The surface this binder covers is a mostly helical face of the core-binding (CB) domain-containing protein from Faecalitalea cylindroides, where aromatic and aliphatic side chains lie among polar and charged ones. The binder, a 90-residue miniprotein, meets it mainly through its first and fourth helices.

Target sequence: MAIYSRMHNGKKQWQYRTYYKAIDGSRKQKNSKWFDTKKEAVLEESVFIQRKKDEPYCNLTFKEVCDLWMEQNYRRLKPTTCYTKKVYINMLSPFHDIKIENIKSVDVDTFFESKKSKS

Starting binder: MKFIKRILRLRIRQLARFFPKEMRKYFRDFEKALETSKSPREAIRKILKILKKARKELKKIKDAKKELKELQATVLFMIILLILFGDDDD

Predicted structure:
Amino acid sequence: MAIYSRMHNGKKQWQYRTYYKAIDGSRKQKNSKWFDTKKEAVLEESVFIQRKKDEPYCNLTFKEVCDLWMEQNYRRLKPTTCYTKKVYINMLSPFHDIKIENIKSVDVDTFFESKKSKS
Amino acid sequence: MKFIKRILRLRIRQLARFFPKEMRKYFRDFEKALETSKSPREAIRKILKILKKARKELKKIKDAKKELKELQATVLFMIILLILFGDDDD
């Protein structure tokens, strides 16, 4: 991470240059536009880095996220706990095929309506 | 909670962009609550407190019914995930 400055038309400007990990695992560099304040450049870098760190998950469906979680955690869990979590994941089936980023209020409403009719 | 927090941060950041600027501090508060909490119960408690304040503020904004509904749905989704998965990652 690095913040650079320049003079442009008598006005000091700032740019961030940062490395990030792309979805394919490769290391890439981002050079931002020039901002009018250092504070803005630092903030925009933070926004960019967080988004890049979170990006691998934005294309995953809810079911894919659940499967990754189970794979990462099953060693720490008793067999009965693993079964219970599987039951919970199955109860959340209305979300299974929806990408995490795209879950909307209508999807949550649909989930609760499906539970009211069963009880 | 590290795995679940990442997913919830993504959801929070996407929604914050579509809310009035007066509401952006509440989305930052949600992120802070996730980052500072060490248990699902603590995170849920903080999130519900922030929701209460955010709902009051959002109701003062004209034509914000869709935003209110999306805010409440997002919080509910966060709570569901924290209950089901919050104890077991890091």
């Amino acid at each position: 991470m690095a913040i650079y400055s320049r003079m442009h038309n008598g006005k000091k400007q700032w740019q961030y240059r940062t490395y990030y990990k792309a979805i394919d695992g490769s290391r890439k560099q981002k050079n931002s536009k020039w901002f009018d304040t250092k504070k803005e450049a630092v903030l925009e870098e933070s926004v960019f880095i967080q988004r890049k760190k979170d990006e691998p998950y934005c294309n995953l469906t809810f079911k894919e996220v659940c499967d990754l979680w189970m794979e990462q955690n099953y060693r720490r869990l008793k067999p009965t706990t693993c079964y219970t979590k599987k039951v919970y994941i199955n109860m959340l089936s209305p979300f299974h095929d929806i990408k995490i980023e795209n879950i909307k209020s209508v999807d949550v409403d649909t989930f609760f309506e499906s539970k009211k009719s069963k009880s | 909670m590290k795995f679940i927090k990442r997913i919830l941060r993504l959801r929070i950041r996407q929604l914050a962009r579509f809310f009035p600027k007066e509401m952006r501090k509440y989305f930052r508060d949600f992120e802070k609550a996730l980052e500072t909490s060490k248990s699902p119960r603590e995170a849920i408690r903080k999130i519900l407190k922030i929701l209460k304040k955010a709902r009051k503020e959002l109701k003062k904004i004209k034509d914000a019914k869709k935003e209110l509904k999306e805010l409440q749905a997002t919080v509910l989704f966060m709570i569901i995930l924290l209950i089901l998965f919050g104890d077991d990652d890091d």

All structures and binding effects here come from computed models of the complex, not from measurements. Each step makes one mutation in the working design, meaning the best binder so far, and is compared with it.

## Step 1: I7L

What happens when Ile7, in the binder's first helix, becomes its isomer leucine?

Result: I7L is predicted to impair binding. Ile7 rests against target Val65 and Ile100, whereas the variant cannot be placed reliably on the target. Both side chains are equally large and nonpolar, so the position of the branch probably matters. Ile7 stays.

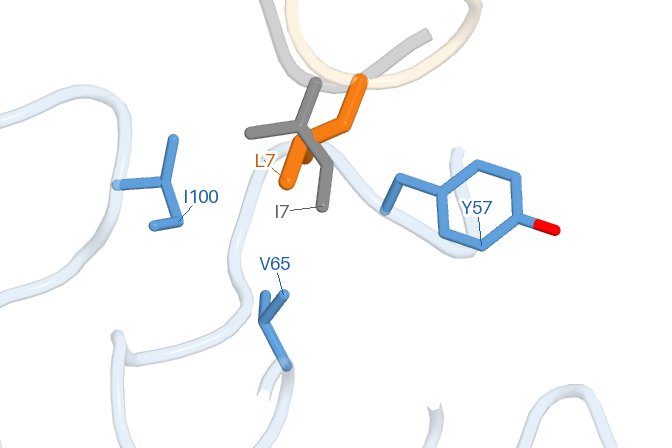
I7L, with the old side chain in gray, the new one in orange, and target Tyr57, Val65 and Ile100 in blue. Each close-up shows one of several predicted models, with close polar atoms joined by dashes; the text follows the consensus of the predictions, so the two can differ.

## Step 2: F3L

How does leucine compare with Phe3, near the start of the binder's first helix?

Result: F3L leaves predicted binding about the same. Phe3 contacts target Val65 and Trp69; leucine keeps Trp69 and exchanges Val65 for Cys66, while other contacts come and go elsewhere. A sizeable nonpolar side chain seems sufficient in this setting, but the mutation is not adopted.

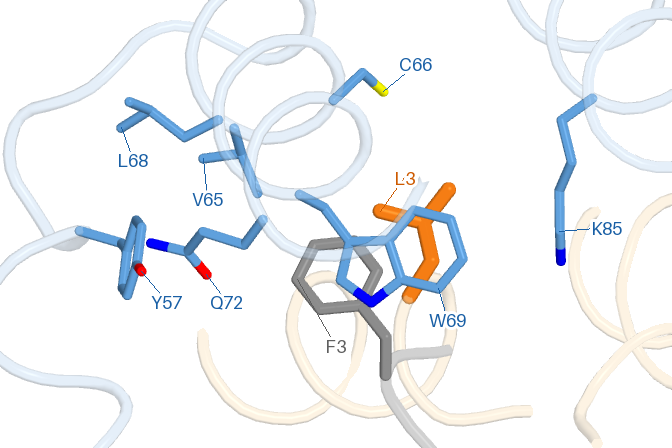
F3L beside target Val65, Cys66 and Trp69.

## Step 3: F85H

What follows if histidine replaces Phe85 at the end of the binder's fourth helix?

Result: With F85H, the modelled interaction gets weaker. Phe85 lies against target Ile89, and the histidine variant has no dependable bound arrangement. The smaller, more polar ring may give up that packing without supplying a useful replacement. The working design is unchanged.

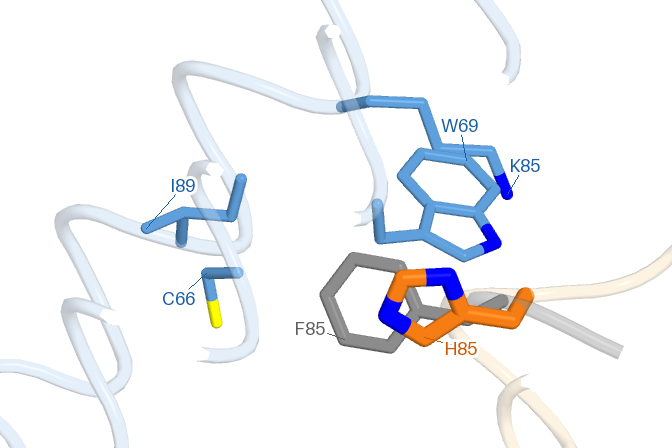
F85H overlaid on the working design's pose, with target Cys66, Trp69, Lys85 and Ile89.

## Step 4: A73K

What does a long, positive lysine do in place of Ala73 in the binder's fourth helix?

Result: A73K is computed to be roughly neutral. Ala73 sits against target Ser105 and Val108, while lysine forms a salt bridge with target Asp109. Binder Lys69 meanwhile loses its own bridge to Asp109, so one ion pair apparently just replaces another. Ala73 is retained.

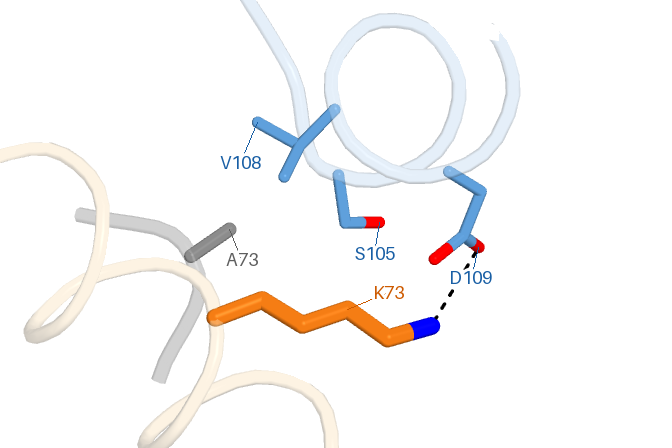
A73K with target Ser105, Val108 and Asp109.

## Step 5: F3A

How does the binder respond to alanine in place of its first-helix Phe3?

Result: F3A is computed to be unfavorable. The ring that contacts target Val65 and Trp69 is gone, and no convincing placement of the binder emerges. A methyl group is probably too short to cover a patch that leucine can still reach. Phe3 stays.

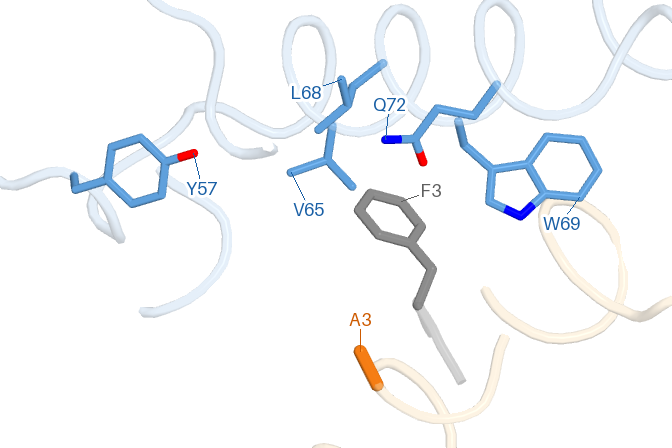
F3A near target Tyr57, Val65, Leu68 and Trp69.

## Step 6: D89K

What comes of reversing the charge of Asp89 in the binder's tail?

Result: D89K makes essentially no difference to predicted binding. Neither aspartate nor lysine holds a lasting contact with the target, which likely explains the indifference to charge. The mutation is set aside.

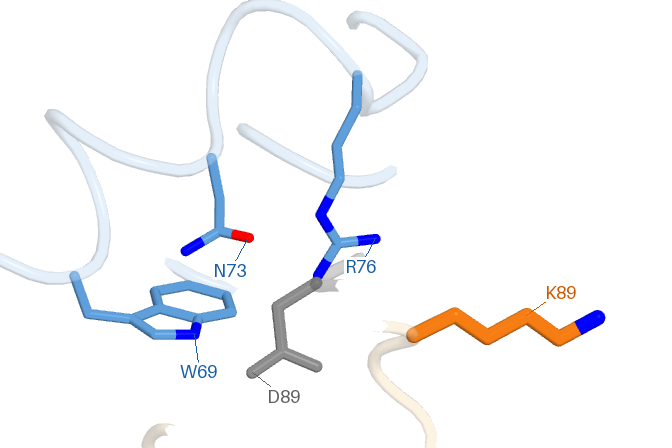
D89K with target Trp69, Asn73 and Arg76.

## Step 7: F77L

What is the effect of leucine in place of Phe77, midway along the binder's fourth helix?

Result: F77L is predicted to improve binding greatly. Phe77 contacts target Phe62 and Ile103, and leucine keeps only Ile103 in this model. Elsewhere, binder Phe3 gains target Leu68 and binder Arg11 gains target Ile100, although binder Lys69 and Leu84 lose contacts. The smaller side chain may let the helices settle better against the target. F77L enters the working design.

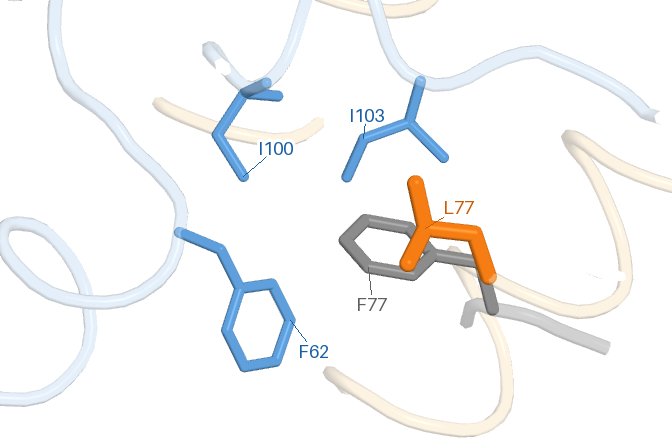
F77L beside target Phe62, Ile100 and Ile103.

## Step 8: K69S

What happens when Lys69, in the binder's fourth helix, is shortened to serine?

Result: K69S weakens the modelled interaction. Either residue only grazes target Ser105, and binder Arg11 is no longer close to the like-charged target Lys104, which should if anything help. The contacts do not explain this outcome. Lys69 remains.

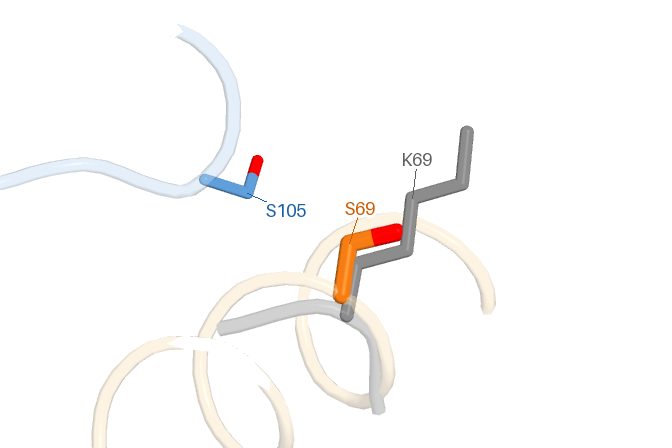
K69S with target Ser105.

## Step 9: F3Q

How does polar glutamine fare at the binder's Phe3?

Result: F3Q is computed to be strongly unfavorable. In the working design, Phe3 now nestles among target Tyr57, Val65, Leu68 and Trp69; with glutamine, the binder's position becomes uncertain. An amide is costly to take out of water and probably suits this nonpolar patch poorly. The mutation is dropped.

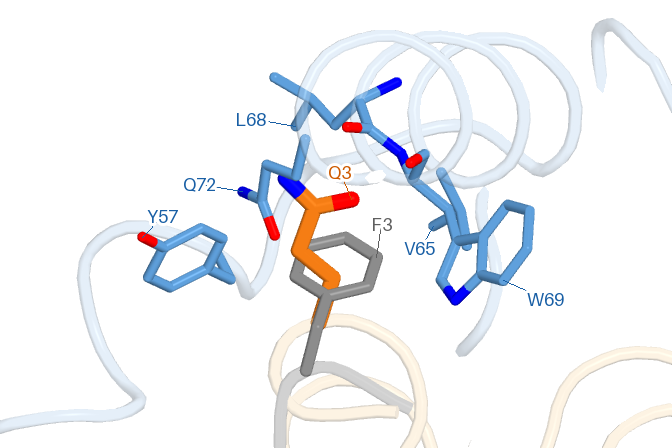
F3Q overlaid on the working design's pose, with target Tyr57, Val65, Leu68 and Trp69.

## Step 10: F3L

What does leucine at binder position 3 do now that F77L is present?

Result: This time F3L is predicted to impair binding. Leucine keeps target Tyr57, Leu68 and Trp69 but misses Val65. New contacts, from binder Ile4 to target Trp69 and binder Arg6 to target Lys53, evidently do not compensate. Since the same mutation is neutral in step 2, the fit with F77L seems to depend more on the full ring. Phe3 is kept.

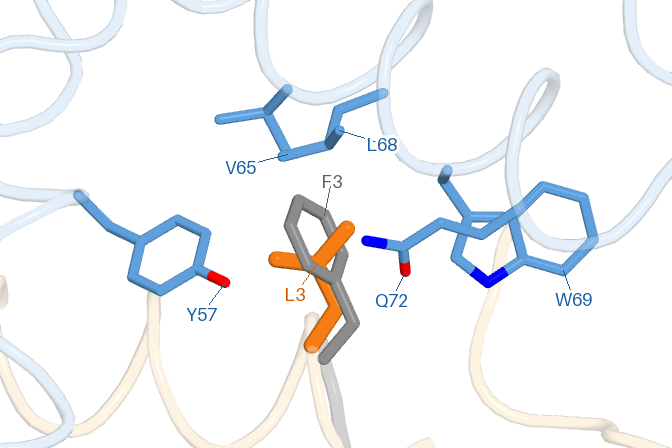
F3L among target Tyr57, Val65, Leu68 and Trp69.

## Step 11: E35D

What if Glu35, in the binder's second helix, keeps its charge but loses a carbon?

Result: Predicted binding is about level after E35D. Glutamate only brushes target Ser46, and aspartate has no consistent partner, so little appears to be at stake here. Glu35 stays.

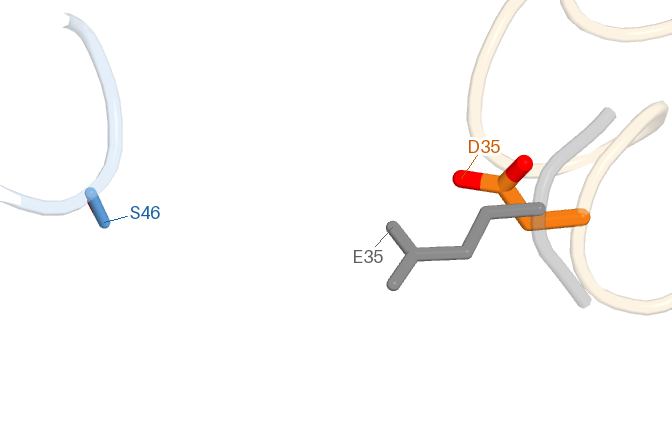
E35D with target Ser46.

## Step 12: D87P

How does proline behave in place of Asp87, in the loop after the binder's fourth helix?

Result: The modelled interaction gets weaker with D87P. The backbone of Asp87 hydrogen-bonds to target Arg76, which proline hardly reaches, and binder Asp88 also comes away from target Trp69. Proline restricts the backbone and removes a negative charge near an arginine; either could contribute. Asp87 is retained.

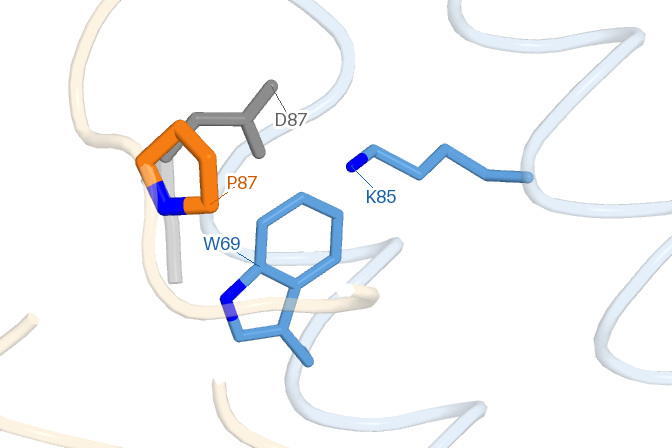
D87P near target Trp69 and Lys85.

## Step 13: L76M

What follows from exchanging Leu76, in the binder's fourth helix, for methionine?

Result: L76M is predicted to impair binding severely. Both side chains meet target Phe112, and the contact that disappears is between binder Asp88 and target Trp69. Branched leucine may fit more snugly than flexible methionine, but the contacts do not account for so large an effect. Leu76 remains.

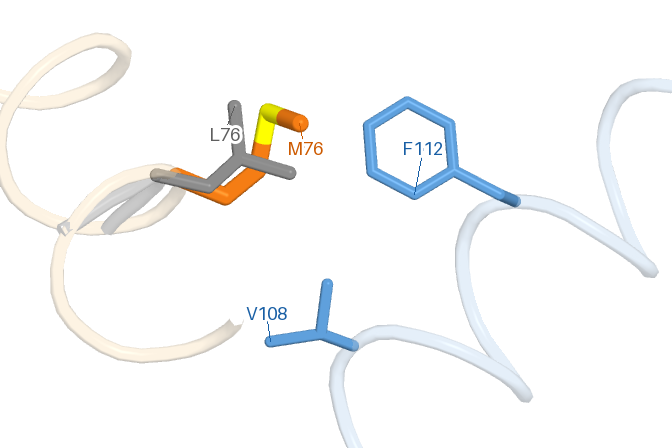
L76M beside target Val108 and Phe112.

## Step 14: F85G

What happens when glycine takes the place of the binder's Phe85?

Result: F85G is computed to be unfavorable. Phe85 now lies against target Cys66, Trp69 and Ile89, with a backbone hydrogen bond to Trp69. Glycine merely skims target Trp69 and Lys85, although other binder residues gain contacts. It probably leaves the lost interactions unreplaced and may loosen the helix end. The mutation is not carried forward.

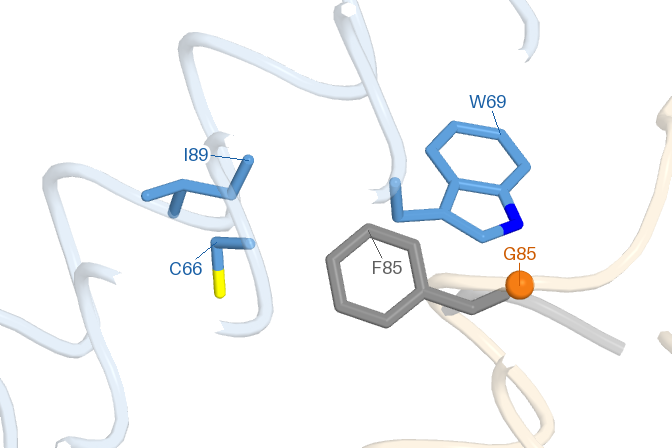
F85G with target Cys66, Trp69 and Ile89.

## Step 15: F85D

What happens when aspartate takes the place of the binder's Phe85?

Result: With F85D, the modelled interaction gets stronger. Aspartate gives up the ring's packing and hydrogen-bonds to target Trp69. Binder Phe3, Ile4 and Leu76 gain contacts with target Gln72, Trp69 and Val108, respectively. The first two gains also appear with glycine, so they are unlikely to be decisive. A plausible inference is that the carboxylate accepts a hydrogen bond from the indole NH, which glycine has no side chain to do and histidine may be poorly shaped for. F85D joins F77L in the working design.

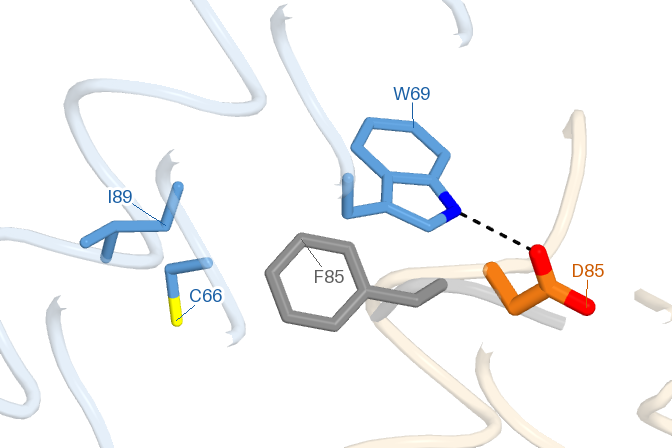
F85D with target Cys66, Trp69 and Ile89.

## Step 16: R11Y

How does tyrosine compare with Arg11, which sits in the binder's first helix near target Lys104?

Result: R11Y is predicted to impair binding. Arg11 hydrogen-bonds to the backbone of target Ile100 and Ile103 and lies along Ile100 and Glu101. Tyrosine keeps the Ile103 bond and Ile100 packing but loses the rest. Arginine's ability to donate several hydrogen bonds seems worth more than relief from the nearby like charge, even with binder Lys69 regaining its salt bridge to target Asp109. Arg11 stays.

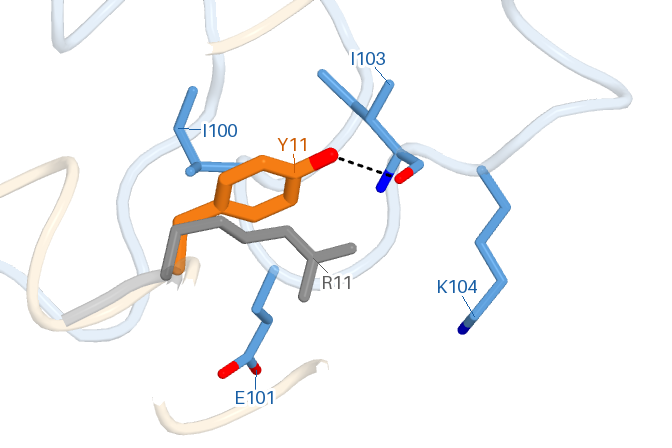
R11Y beside target Ile100, Glu101, Ile103 and Lys104.

## Step 17: I4A

What is the effect of alanine at Ile4 in the binder's first helix?

Result: I4A is computed to be highly unfavorable. Ile4 leans on target Trp69, and the alanine variant finds no well-defined position on the target. The larger side chain probably helps neighbouring binder Phe3 cover the tryptophan. Ile4 is kept.

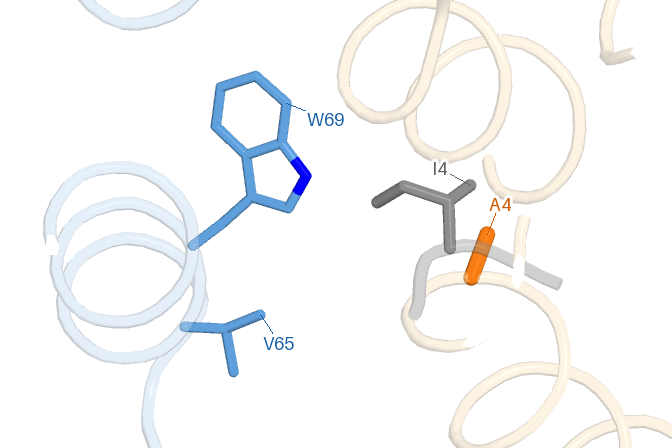
I4A near target Val65 and Trp69.

## Step 18: D89Y

What does an aromatic tyrosine do at Asp89 in the binder's tail?

Result: D89Y leaves the modelled interaction about as strong as before. Aspartate has a glancing contact with target Thr81, and tyrosine an equally faint one with target Arg76. As with lysine, the position appears too peripheral to matter much. Asp89 remains.

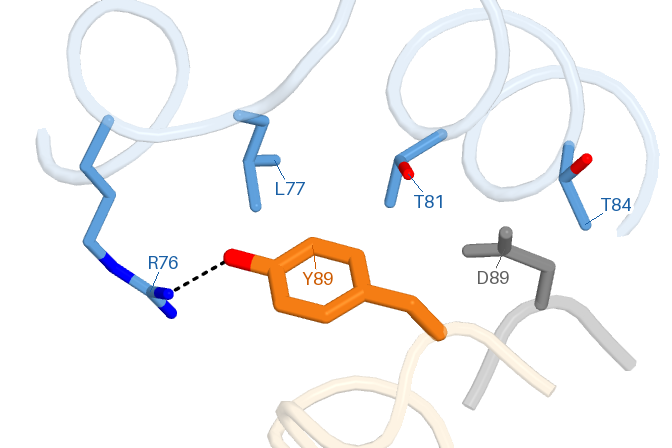
D89Y with target Arg76, Leu77, Thr81 and Thr84.

## The best design and its lessons

The best design overall carries F77L/F85D. It is predicted to bind far better than the starting binder, and its interface is modelled with confidence.

Final binder: MKFIKRILRLRIRQLARFFPKEMRKYFRDFEKALETSKSPREAIRKILKILKKARKELKKIKDAKKELKELQATVLLMIILLILDGDDDD

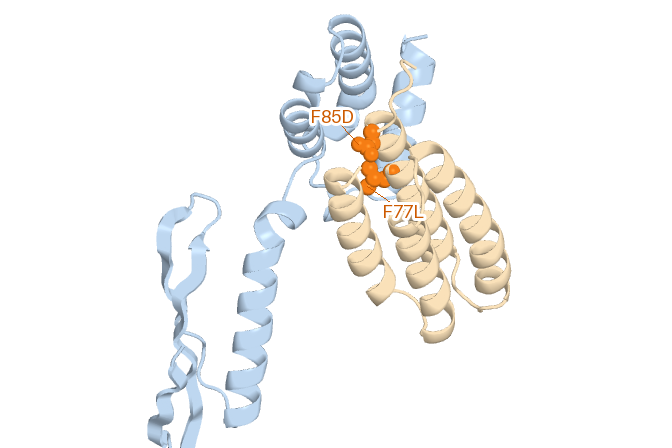
The whole final complex, with the target in pale blue, the binder in pale orange and the F77L/F85D side chains as orange spheres.

On the binder's first helix, the predictions favor substantial nonpolar side chains over the target patch around Tyr57, Val65 and Trp69: an aromatic ring at position 3 and isoleucine at 4 and 7. They also favor arginine at 11, which reaches the backbone of target Ile100 and Ile103.

On the fourth helix, they favor leucine at 76, against target Val108 and Phe112, and leucine at 77, which in the final model meets target Phe62, Ile100 and Ile103. Binder Ile80, Leu81, Ile83 and Leu84 extend this nonpolar face, and binder Glu70 hydrogen-bonds to target Ser105, although none of these is tested by mutation. Around the helix end, aspartates are preferred: binder Asp85 bonds to target Trp69, and binder Asp87 forms a salt bridge with target Arg76.

The mutations tried at binder positions 35, 73 and 89 offer no predicted gain. The predictions argue against small or polar residues at 3, alanine at 4, tyrosine at 11, serine at 69, glycine or histidine at 85, and proline at 87. Even the conservative I7L and L76M are computed to be unfavorable, which suggests that this target wants nonpolar side chains of a particular shape as well as size.